A tryptophan on a helix of the target, a bacterial nucleotidyltransferase domain-containing protein, is the most distinctive residue of this site. A second tryptophan, a tyrosine and a leucine lie close by, with charged residues around them. The binder was a helical minibinder of 72 residues. All structures and binding outcomes described here came from computation, and none from measurement.

Target sequence: MSDQLQTTPENQPDYSSYIAGWKRRQQREKAEIEKRRSQARQIAMQATEILKQHGATKVILFGSVLDHTFKLDSDLDLAVEMPSAAWWEWYLKLGEVLQFPIDLVNLGKIKQGFREIILEFGEVIYEDEKWFSGIANAH

Starting binder: QRRREAEIFAKFNELLEEIEDDPKFRRAVRKIRRAFIIQPFDGDFLVELVEALAKNFDSPAVKELAAELEEQ

In silico complex, binder last:
């Protein structure tokens, strides 16, 4: 960094090397965020296989992973339809098992407004394949 | 029913006070507090939570409460 930030009026410092450095750091950060988003999507598929084995009938990806607000420290936000006892078990341990911070939301227990937002704007990554879901679920 | 829920809530709050400063529960306590912010709950939901804690942690306090709630 240059200490040339305070200059005389007729002699303006050239900040181009500082600006170029800032742009390179921004590009590296953007690349790391996209790498992390790809990792988060891979984790979401692994999470889905676990959740299916414990009675999940729908898994929805939502939140910042879907848009420009995703950061290097963001949680992976998943919403799920599943039995509530199994939901508590995996709410507490899924992130530790998969070594990624996961916020696992129980669709059947959250307030209606939050549920409606998730259902409208989320990306469904698993839904049980019964005809209109009416038959299958015995499982 | 309402009296039983109040008793469950009181016992759970005592457990939470005991474990909230224990490092092995730090992540779980944070997640529990978030769950209480984003969703309503009742006594059966809390019993399920205590059972999940007993499965995930080797703690005499948690196991004792889980056993007590199961008997009720």
């Amino acid at each position: 960094m240059s200490d040339q930030l305070q200059t005389t009026p007729e002699n303006q410092p050239d900040y181009s090397s500082y600006i170029a450095g800032w742009k390179r750091r921004q590009q590296r950060e953007k690349a790391e965020i996209e790498k992390r988003r790809s990792q988060a999507r891979q984790i979401a598929m692994q999470a889905t296989e676990i959740l299916k084995q414990h009675g999940a009938t729908k898994v929805i990806l939502f939140g910042s992973v879907l848009d420009h607000t995703f950061k290097l420290d963001s949680d992976l936000d998943l919403a799920v339809e599943m039995p509530s006892a199994a939901w508590w078990e995996w709410y507490l341990k899924l992130g530790e098992v998969l070594q990624f911070p996961i916020d696992l939301v129980n669709l059947g227990k959250i307030k209606q407004g939050f549920r409606e937002i998730i259902l409208e704007f989320g990306e469904v990554i698993y839904e049980d394949e019964k005809w209109f879901s009416g038959i299958a679920n015995a499982h | 029913q309402r009296r039983r829920e109040a008793e469950i809530f009181a016992k759970f709050n005592e457990l939470l006070e005991e474990i909230e400063d224990d490092p092995k529960f730090r992540r779980a306590v944070r997640k529990i507090r978030r769950a209480f912010i984003i969703q309503p709950f009742d006594g059966d939901f809390l019993v399920e939570l205590v059972e999940a804690l007993a499965k995930n942690f080797d703690s005499p306090a948690v196991k004792e409460l889980a056993a007590e709630l199961e008997e009720q």

Every swap below is in the binder, and every residue numbered above 72 belongs to the target. At the start, the binder's Ala35, Phe45, Leu49 and Ala52 surrounded that tryptophan, Trp88. Lys31 lay against Tyr91 and Leu92, and Gln39 reached from the loop between the second and third helices to Trp87, Lys109 and Ile110. Arg27, Arg34 and Lys55 formed salt bridges with Glu96, Asp103 and Glu89, respectively.

The first mutant, Gln39→Tyr/Leu49→Gly, was predicted to improve binding. Tyr39 kept the glutamine's contacts and added Asn106, hydrogen bonding to its backbone. Gly49, in the third helix, only grazed Trp88, but Ile32 and Glu48 now met that ring, and Asp42 paired with Lys109. Ala35 lost a backbone hydrogen bond to Tyr91, and Glu48 no longer rested on Ser84 and Ala85. The tyrosine may have anchored the loop while the glycine made room around Trp88. This mutant became the current lead.

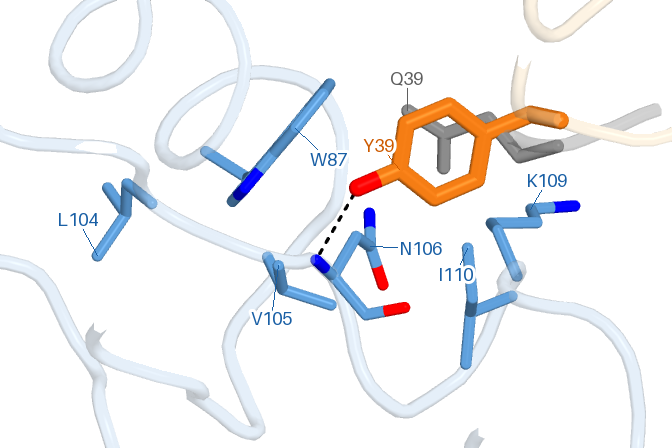
Gln39→Tyr near the target's Trp87, Asn106, Lys109 and Ile110, with the old side chain gray, the new one orange and target residues blue. Here and below, any dashes link polar atoms that lie close in one sampled model; the text goes by what most predictions agree on, which may be fewer bonds.

With Ala35→Leu/Glu48→Arg, predicted affinity was far lower. Leu35, in the second helix, added Trp87 to the alanine's contacts with Trp88 and Tyr91, and Arg48 still touched Trp88. However, Ile32 and Ala52 left Trp88, and Phe45 lost its backbone hydrogen bond to it. The larger side chains may have wedged the helices away from the ring, which a new Lys24 salt bridge to Glu96 did not offset.

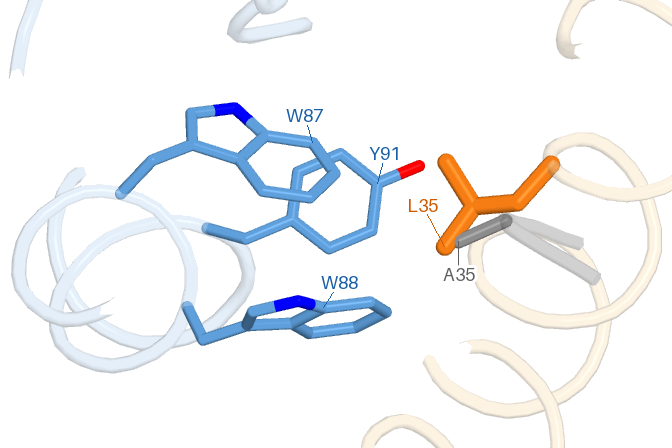
Ala35→Leu beside the target's Trp87, Trp88 and Tyr91.

Tyr39→Phe/Phe45→Met/Glu48→Leu/Gly49→Thr was computed to be strongly unfavorable. The complex could not be modelled reliably, so there were no new contacts to read. The swaps removed the tyrosine hydroxyl and changed three third-helix residues bordering Trp88, and any of these could have mattered.

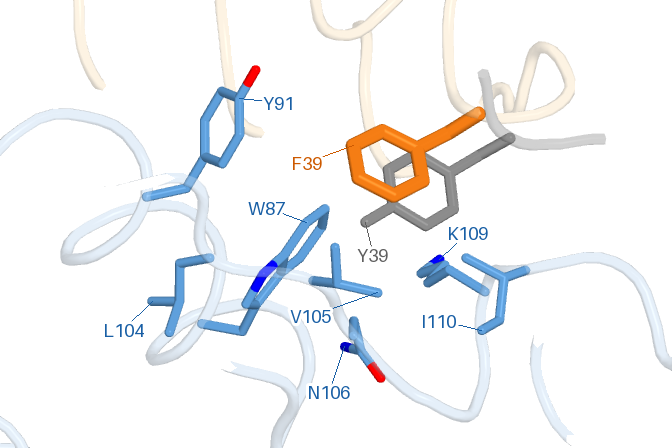
Tyr39→Phe with the target's Trp87, Asn106, Lys109 and Ile110.

Ala28→Ser/Lys31→Ala/Asp42→Ala/Lys55→Gln was predicted to impair binding severely. Ala31 kept the contacts with Tyr91 but fell short of Leu92, and Ala42 could not pair with Lys109. Ser28 and Gln55 replaced residues that had been marginal. Arg27 also lost its salt bridge, and Ile32 and Glu48 came off Trp88, so the interface seemed to loosen in several places at once.

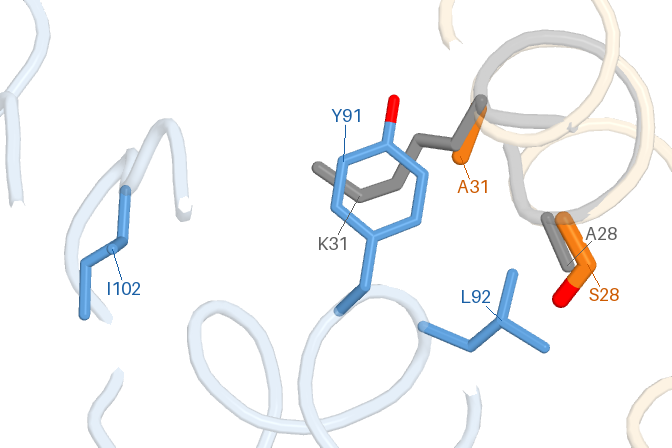
Lys31→Ala and Ala28→Ser near the target's Tyr91, Leu92 and Ile102.

For Ala28→Met/Arg34→Asn/Phe45→Lys/Glu48→Met, predicted affinity fell sharply. No dependable binding mode emerged. In the current lead, Phe45 lay against both tryptophans and Lys109, so a lysine there would bring positive charge to a largely nonpolar spot beside another lysine. Removing Arg34's salt bridge to Asp103 was another possible cost.

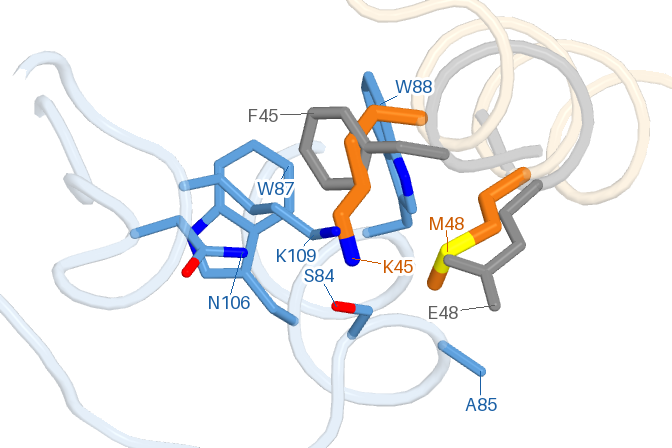
Phe45→Lys and Glu48→Met near the target's Trp87, Trp88 and Lys109, with the mutant laid onto the earlier design's pose.

Leu16→Ile/Phe25→Leu/Ala52→Val/Asn56→Leu was computed to be favorable. In the third helix, Val52 touched Glu89 as well as Trp88, and Leu56 traded the asparagine's hydrogen bond to Glu89 for packing against Glu89, Leu92 and Lys93. Leu46 joined the group around Trp88, while Glu48 regained Ser84 and hydrogen bonded to the backbone of Ala85. The new nonpolar surface plausibly suited Leu92 and the carbon stems of its charged neighbors. Positions 16 and 25 had no lasting target contact, though indirect effects were possible. All four swaps passed into the current lead.

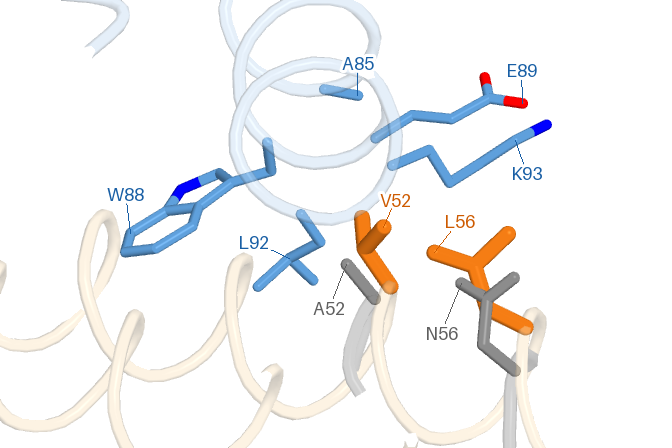
Ala52→Val and Asn56→Leu along the target's Trp88, Glu89, Leu92 and Lys93.

Predicted affinity was lower for Arg34→Met/Leu56→Phe. Met34, in the second helix, gave up the salt bridge to Asp103 and merely brushed Tyr91, while Phe56 touched the same three residues as the leucine. The missing charge pair was the visible difference, but the ring may also have fitted less well.

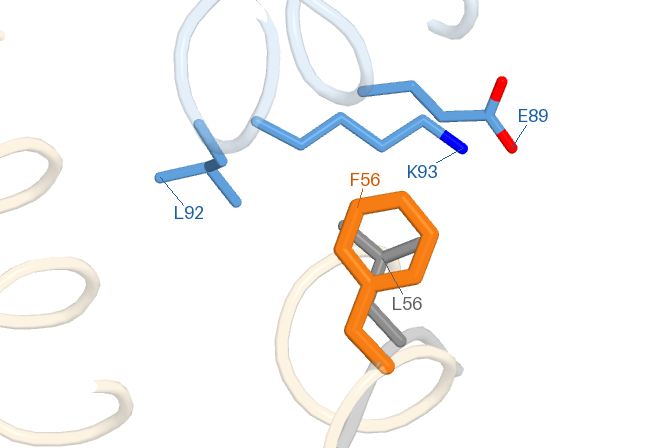
Leu56→Phe against the target's Glu89, Leu92 and Lys93.

Lys24→Tyr/Arg34→Trp/Tyr39→Gln/Leu56→Arg was predicted to impair binding greatly. Its placement on the target was too uncertain to interpret. The swaps undid the loop tyrosine, removed the partner of Asp103 and put a positive charge where Leu56 had met Leu92 and Lys93, leaving several candidate causes.

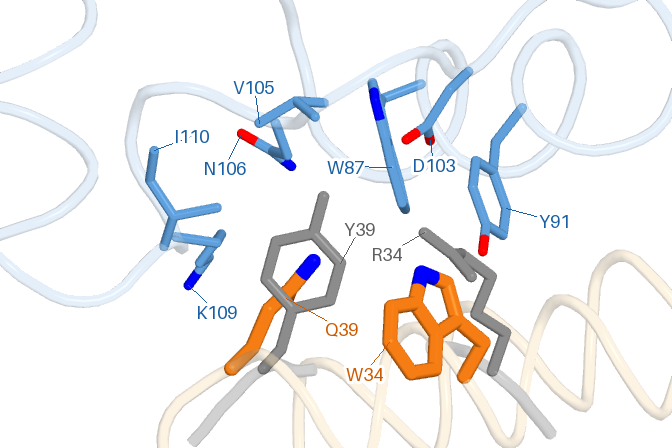
Tyr39→Gln and Arg34→Trp near the target's Trp87, Asp103, Asn106 and Ile110.

Phe45→Leu/Leu56→Tyr gave a much lower predicted affinity. Leu45 retained Trp88 and Lys109 but no longer reached Trp87, Tyr56 lost Leu92, and Leu46 slipped off Trp88. Nonpolar contact thus thinned at both ends of this stretch of the third helix, suggesting that shape mattered as well as hydrophobicity.

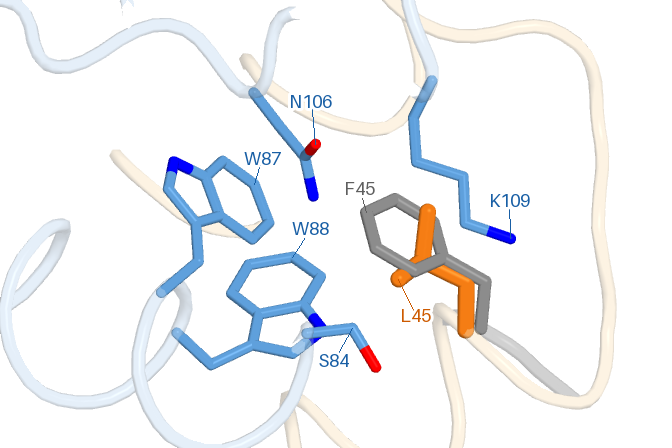
Phe45→Leu beside the target's Trp87, Trp88 and Lys109.

The pair Ile38→Leu/Leu53→Arg was computed to be highly unfavorable. No trustworthy pose was obtained. Ile38 had only skimmed Ile110 and Lys111, whereas Leu53 had rested on Leu92. Forcing a charge into that leucine pairing seemed the likelier problem, although the swaps were not tested apart.

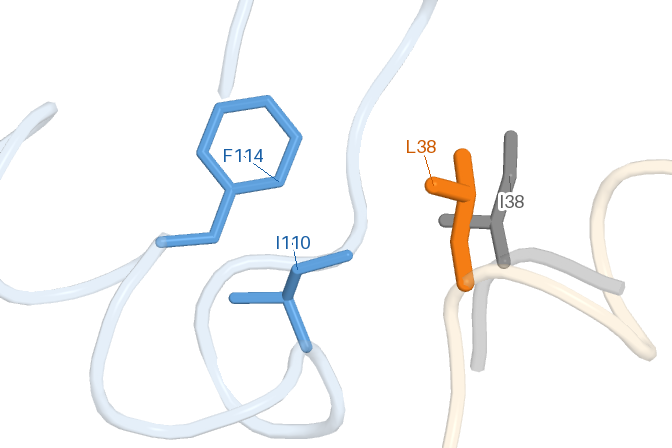
Ile38→Leu near the target's Ile110 and Phe114.

Arg34→Pro/Leu53→Met was predicted to impair binding substantially. Pro34 had no stable target contact, so the Asp103 salt bridge was gone, and Met53 scarcely reached Leu92. Proline lacks the amide hydrogen that a helix uses for backbone bonding, so it may also have distorted the second helix.

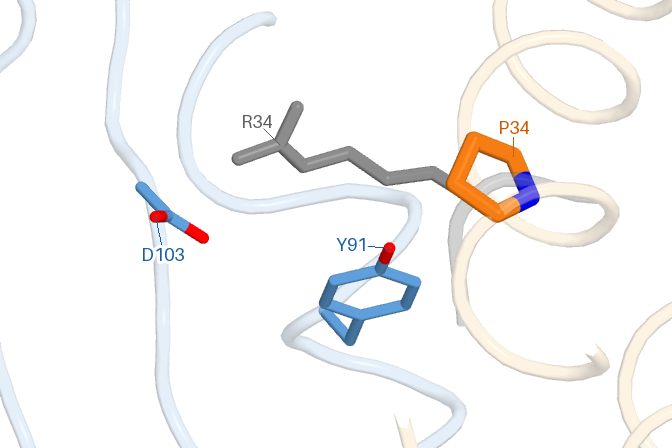
Arg34→Pro near the target's Tyr91 and Asp103.

With Pro40→Ile/Leu46→Phe/Leu53→His/Leu56→Ile, predicted affinity dropped steeply. Ile40, in the loop, stayed against Lys111 and added a backbone hydrogen bond with Lys109. His53 shifted from Leu92 to Trp88 and Tyr91, hydrogen bonding to the latter. Meanwhile Phe46 left Trp88, Ile56 kept only glancing contacts, Lys31 lost Tyr91 and Arg27 lost Glu96. The new hydrogen bonds apparently could not make up for the disrupted packing.

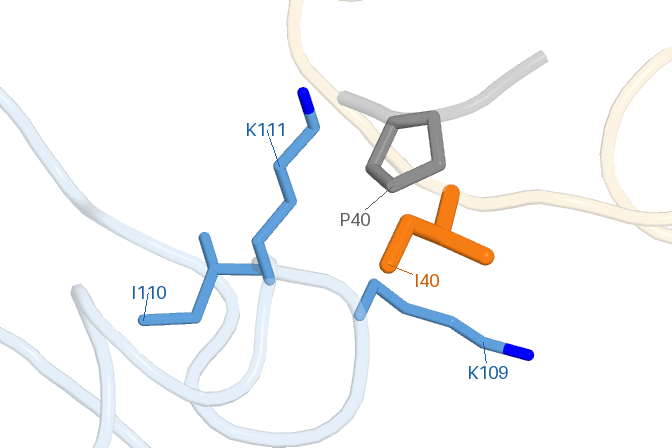
Pro40→Ile alongside the target's Lys109, Ile110 and Lys111.

Two loop swaps, Tyr39→Phe/Asp42→Tyr, were computed to be unfavorable. Phe39 kept Lys109 and Ile110 but lost Trp87 and Asn106, including the hydrogen bond. Tyr42 leaned on Lys109 where the aspartate had formed a salt bridge, and Pro40 left Lys111. Polar links seemed to help position this loop in a way that rings alone did not.

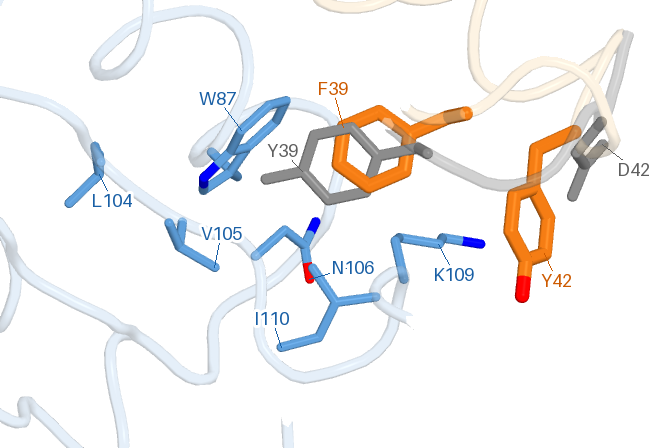
Tyr39→Phe and Asp42→Tyr near the target's Trp87, Asn106, Lys109 and Ile110.

Lys31→Asn/Ile32→Val left predicted affinity essentially unchanged. In the second helix, Asn31 kept the packing and backbone hydrogen bond with Tyr91 but missed Leu92, while Val32 touched Trp88 and Leu92 just as the isoleucine had. The lysine's charge therefore appeared dispensable. Neither swap was kept.

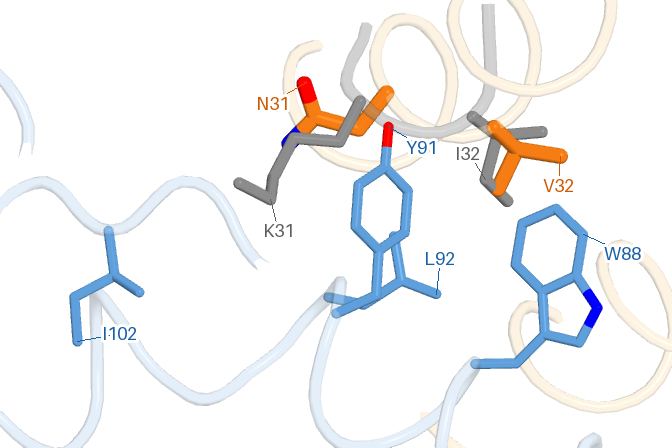
Lys31→Asn and Ile32→Val by the target's Trp88, Tyr91 and Leu92.

Arg27→Pro/Tyr39→Lys was predicted to impair binding heavily. Pro27 forfeited the salt bridge to Glu96 and put a helix breaker in the second helix. Lys39 retained only Ile110 of the tyrosine's four partners, and Leu46 lost Trp88. A flexible, positive side chain was probably a poor substitute for a ring so close to Lys109.

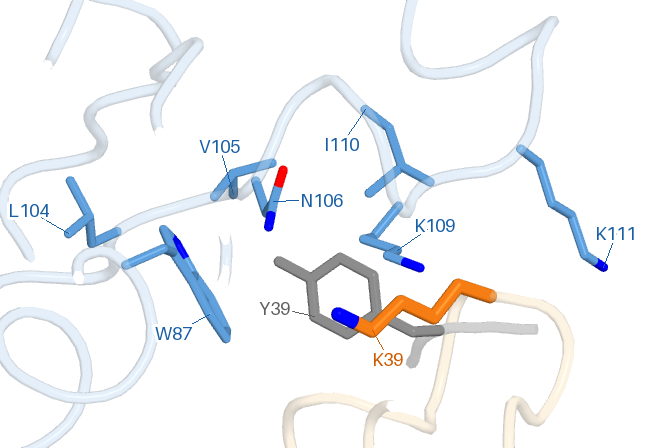
Tyr39→Lys among the target's Trp87, Asn106, Lys109, Ile110 and Lys111.

For Lys31→Met/Ile32→Val, predicted affinity was higher. Met31 lay against Tyr91 and Leu92 and kept the backbone hydrogen bond, as the lysine had, and Val32 still met Trp88 and Leu92. This mutant differed from Lys31→Asn/Ile32→Val only at position 31, so methionine was favored over asparagine there. It likely offered the lysine's reach without the cost of partly burying a charge. The mutant became the current lead.

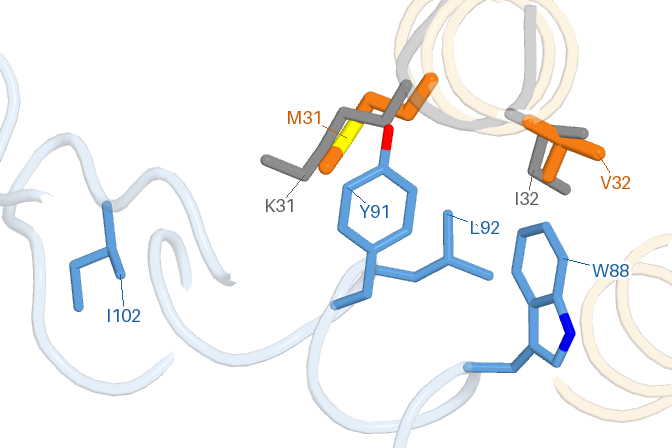
Lys31→Met and Ile32→Val by the target's Trp88, Tyr91 and Leu92.

Arg2→His/Phe45→Asn was computed to be unfavorable. Position 2, in the first helix, stayed clear of the target. Asn45 added a hydrogen bond to Trp88 but lost the phenylalanine's contacts with Trp87 and Lys109. That smaller footprint was the more likely explanation.

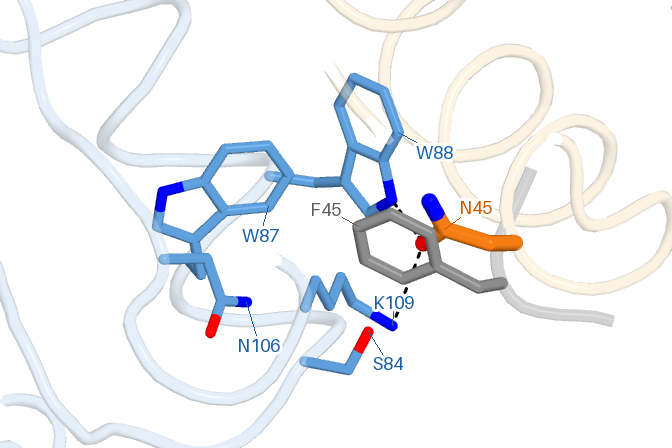
Phe45→Asn beside the target's Trp87, Trp88 and Lys109.

Gln1→Ser/Arg4→Pro was computed to be about neutral. Neither position engaged the target before or after, and a proline is usually easier to accommodate in a helix's first turn than in its middle. The current lead stayed as it was.

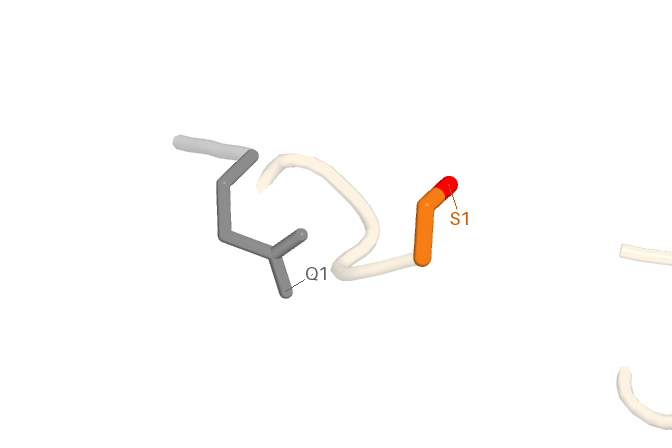
Gln1→Ser, with the old binder laid onto the new pose and no target residue near enough to draw.

Met31→Leu/Arg34→Tyr/Phe45→Tyr/Leu53→Val brought a large fall in predicted affinity. Leu31 and Val53 kept their predecessors' contacts, and Tyr34 replaced an arginine that by then only grazed the target. Tyr45 retained Lys109 and the backbone hydrogen bond to Trp88 but no longer rested on either tryptophan. Val32 also lost Leu92, while Lys24 gained contact with Glu96. The added hydroxyl at position 45 may have displaced the ring, though the other swaps could have contributed.

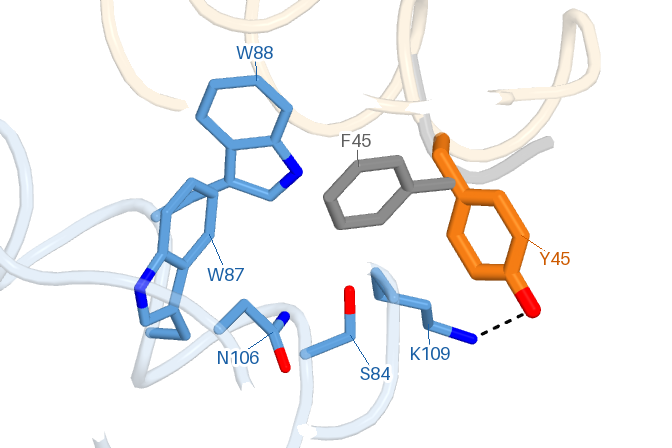
Phe45→Tyr beside the target's Trp87, Trp88 and Lys109.

The best design overall was therefore the lead that emerged from Lys31→Met/Ile32→Val, which also carried Leu16→Ile, Phe25→Leu, Gln39→Tyr, Leu49→Gly, Ala52→Val and Asn56→Leu. Its predicted affinity was far higher than the starting binder's, and its interface was modelled with confidence.

Final binder: QRRREAEIFAKFNELIEEIEDDPKLRRAVRMVRRAFIIYPFDGDFLVEGVEVLAKLFDSPAVKELAAELEEQ

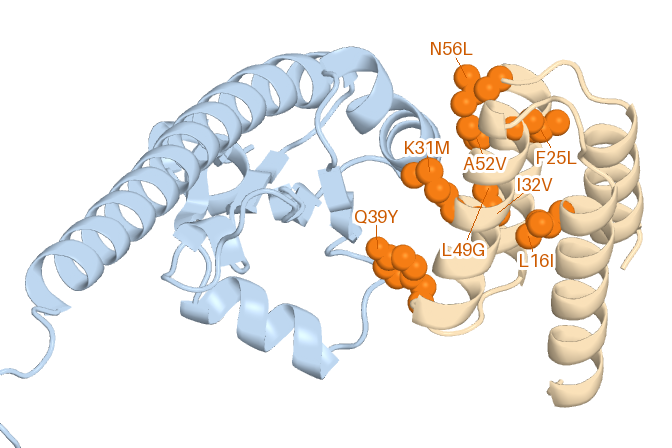
The final complex, with the target pale blue, the binder pale orange and side chains that differ from the start shown as orange spheres.

Since the swaps always came in groups, most preferences for this target are inferences. The predictions favored a close, mostly nonpolar enclosure of Trp88 by the binder's Val32, Ala35, Phe45, Leu46 and Val52, with glycine at 49 and Glu48 hydrogen bonding to Ser84 and the Ala85 backbone. Phenylalanine suited position 45, where it spanned both tryptophans. Along the same target helix, they favored a long, uncharged side chain at 31 for Tyr91 and Leu92, and leucines at 53 and 56 to cover Leu92. In the loop, they favored Tyr39 for its ring and its hydrogen bond to Asn106, with Pro40 against Lys111 and Asp42 paired with Lys109. At the rim, Lys24 supplied the final salt bridge to Glu96, and every mutant that replaced Arg34 fared worse, although its own bridge did not persist.

The predictions argued against prolines within the second helix, positive charges at 39, 45, 53 or 56, added bulk at 35 together with 48, and new hydrogen bonds gained at the expense of packing around Trp87, Trp88 and Leu92.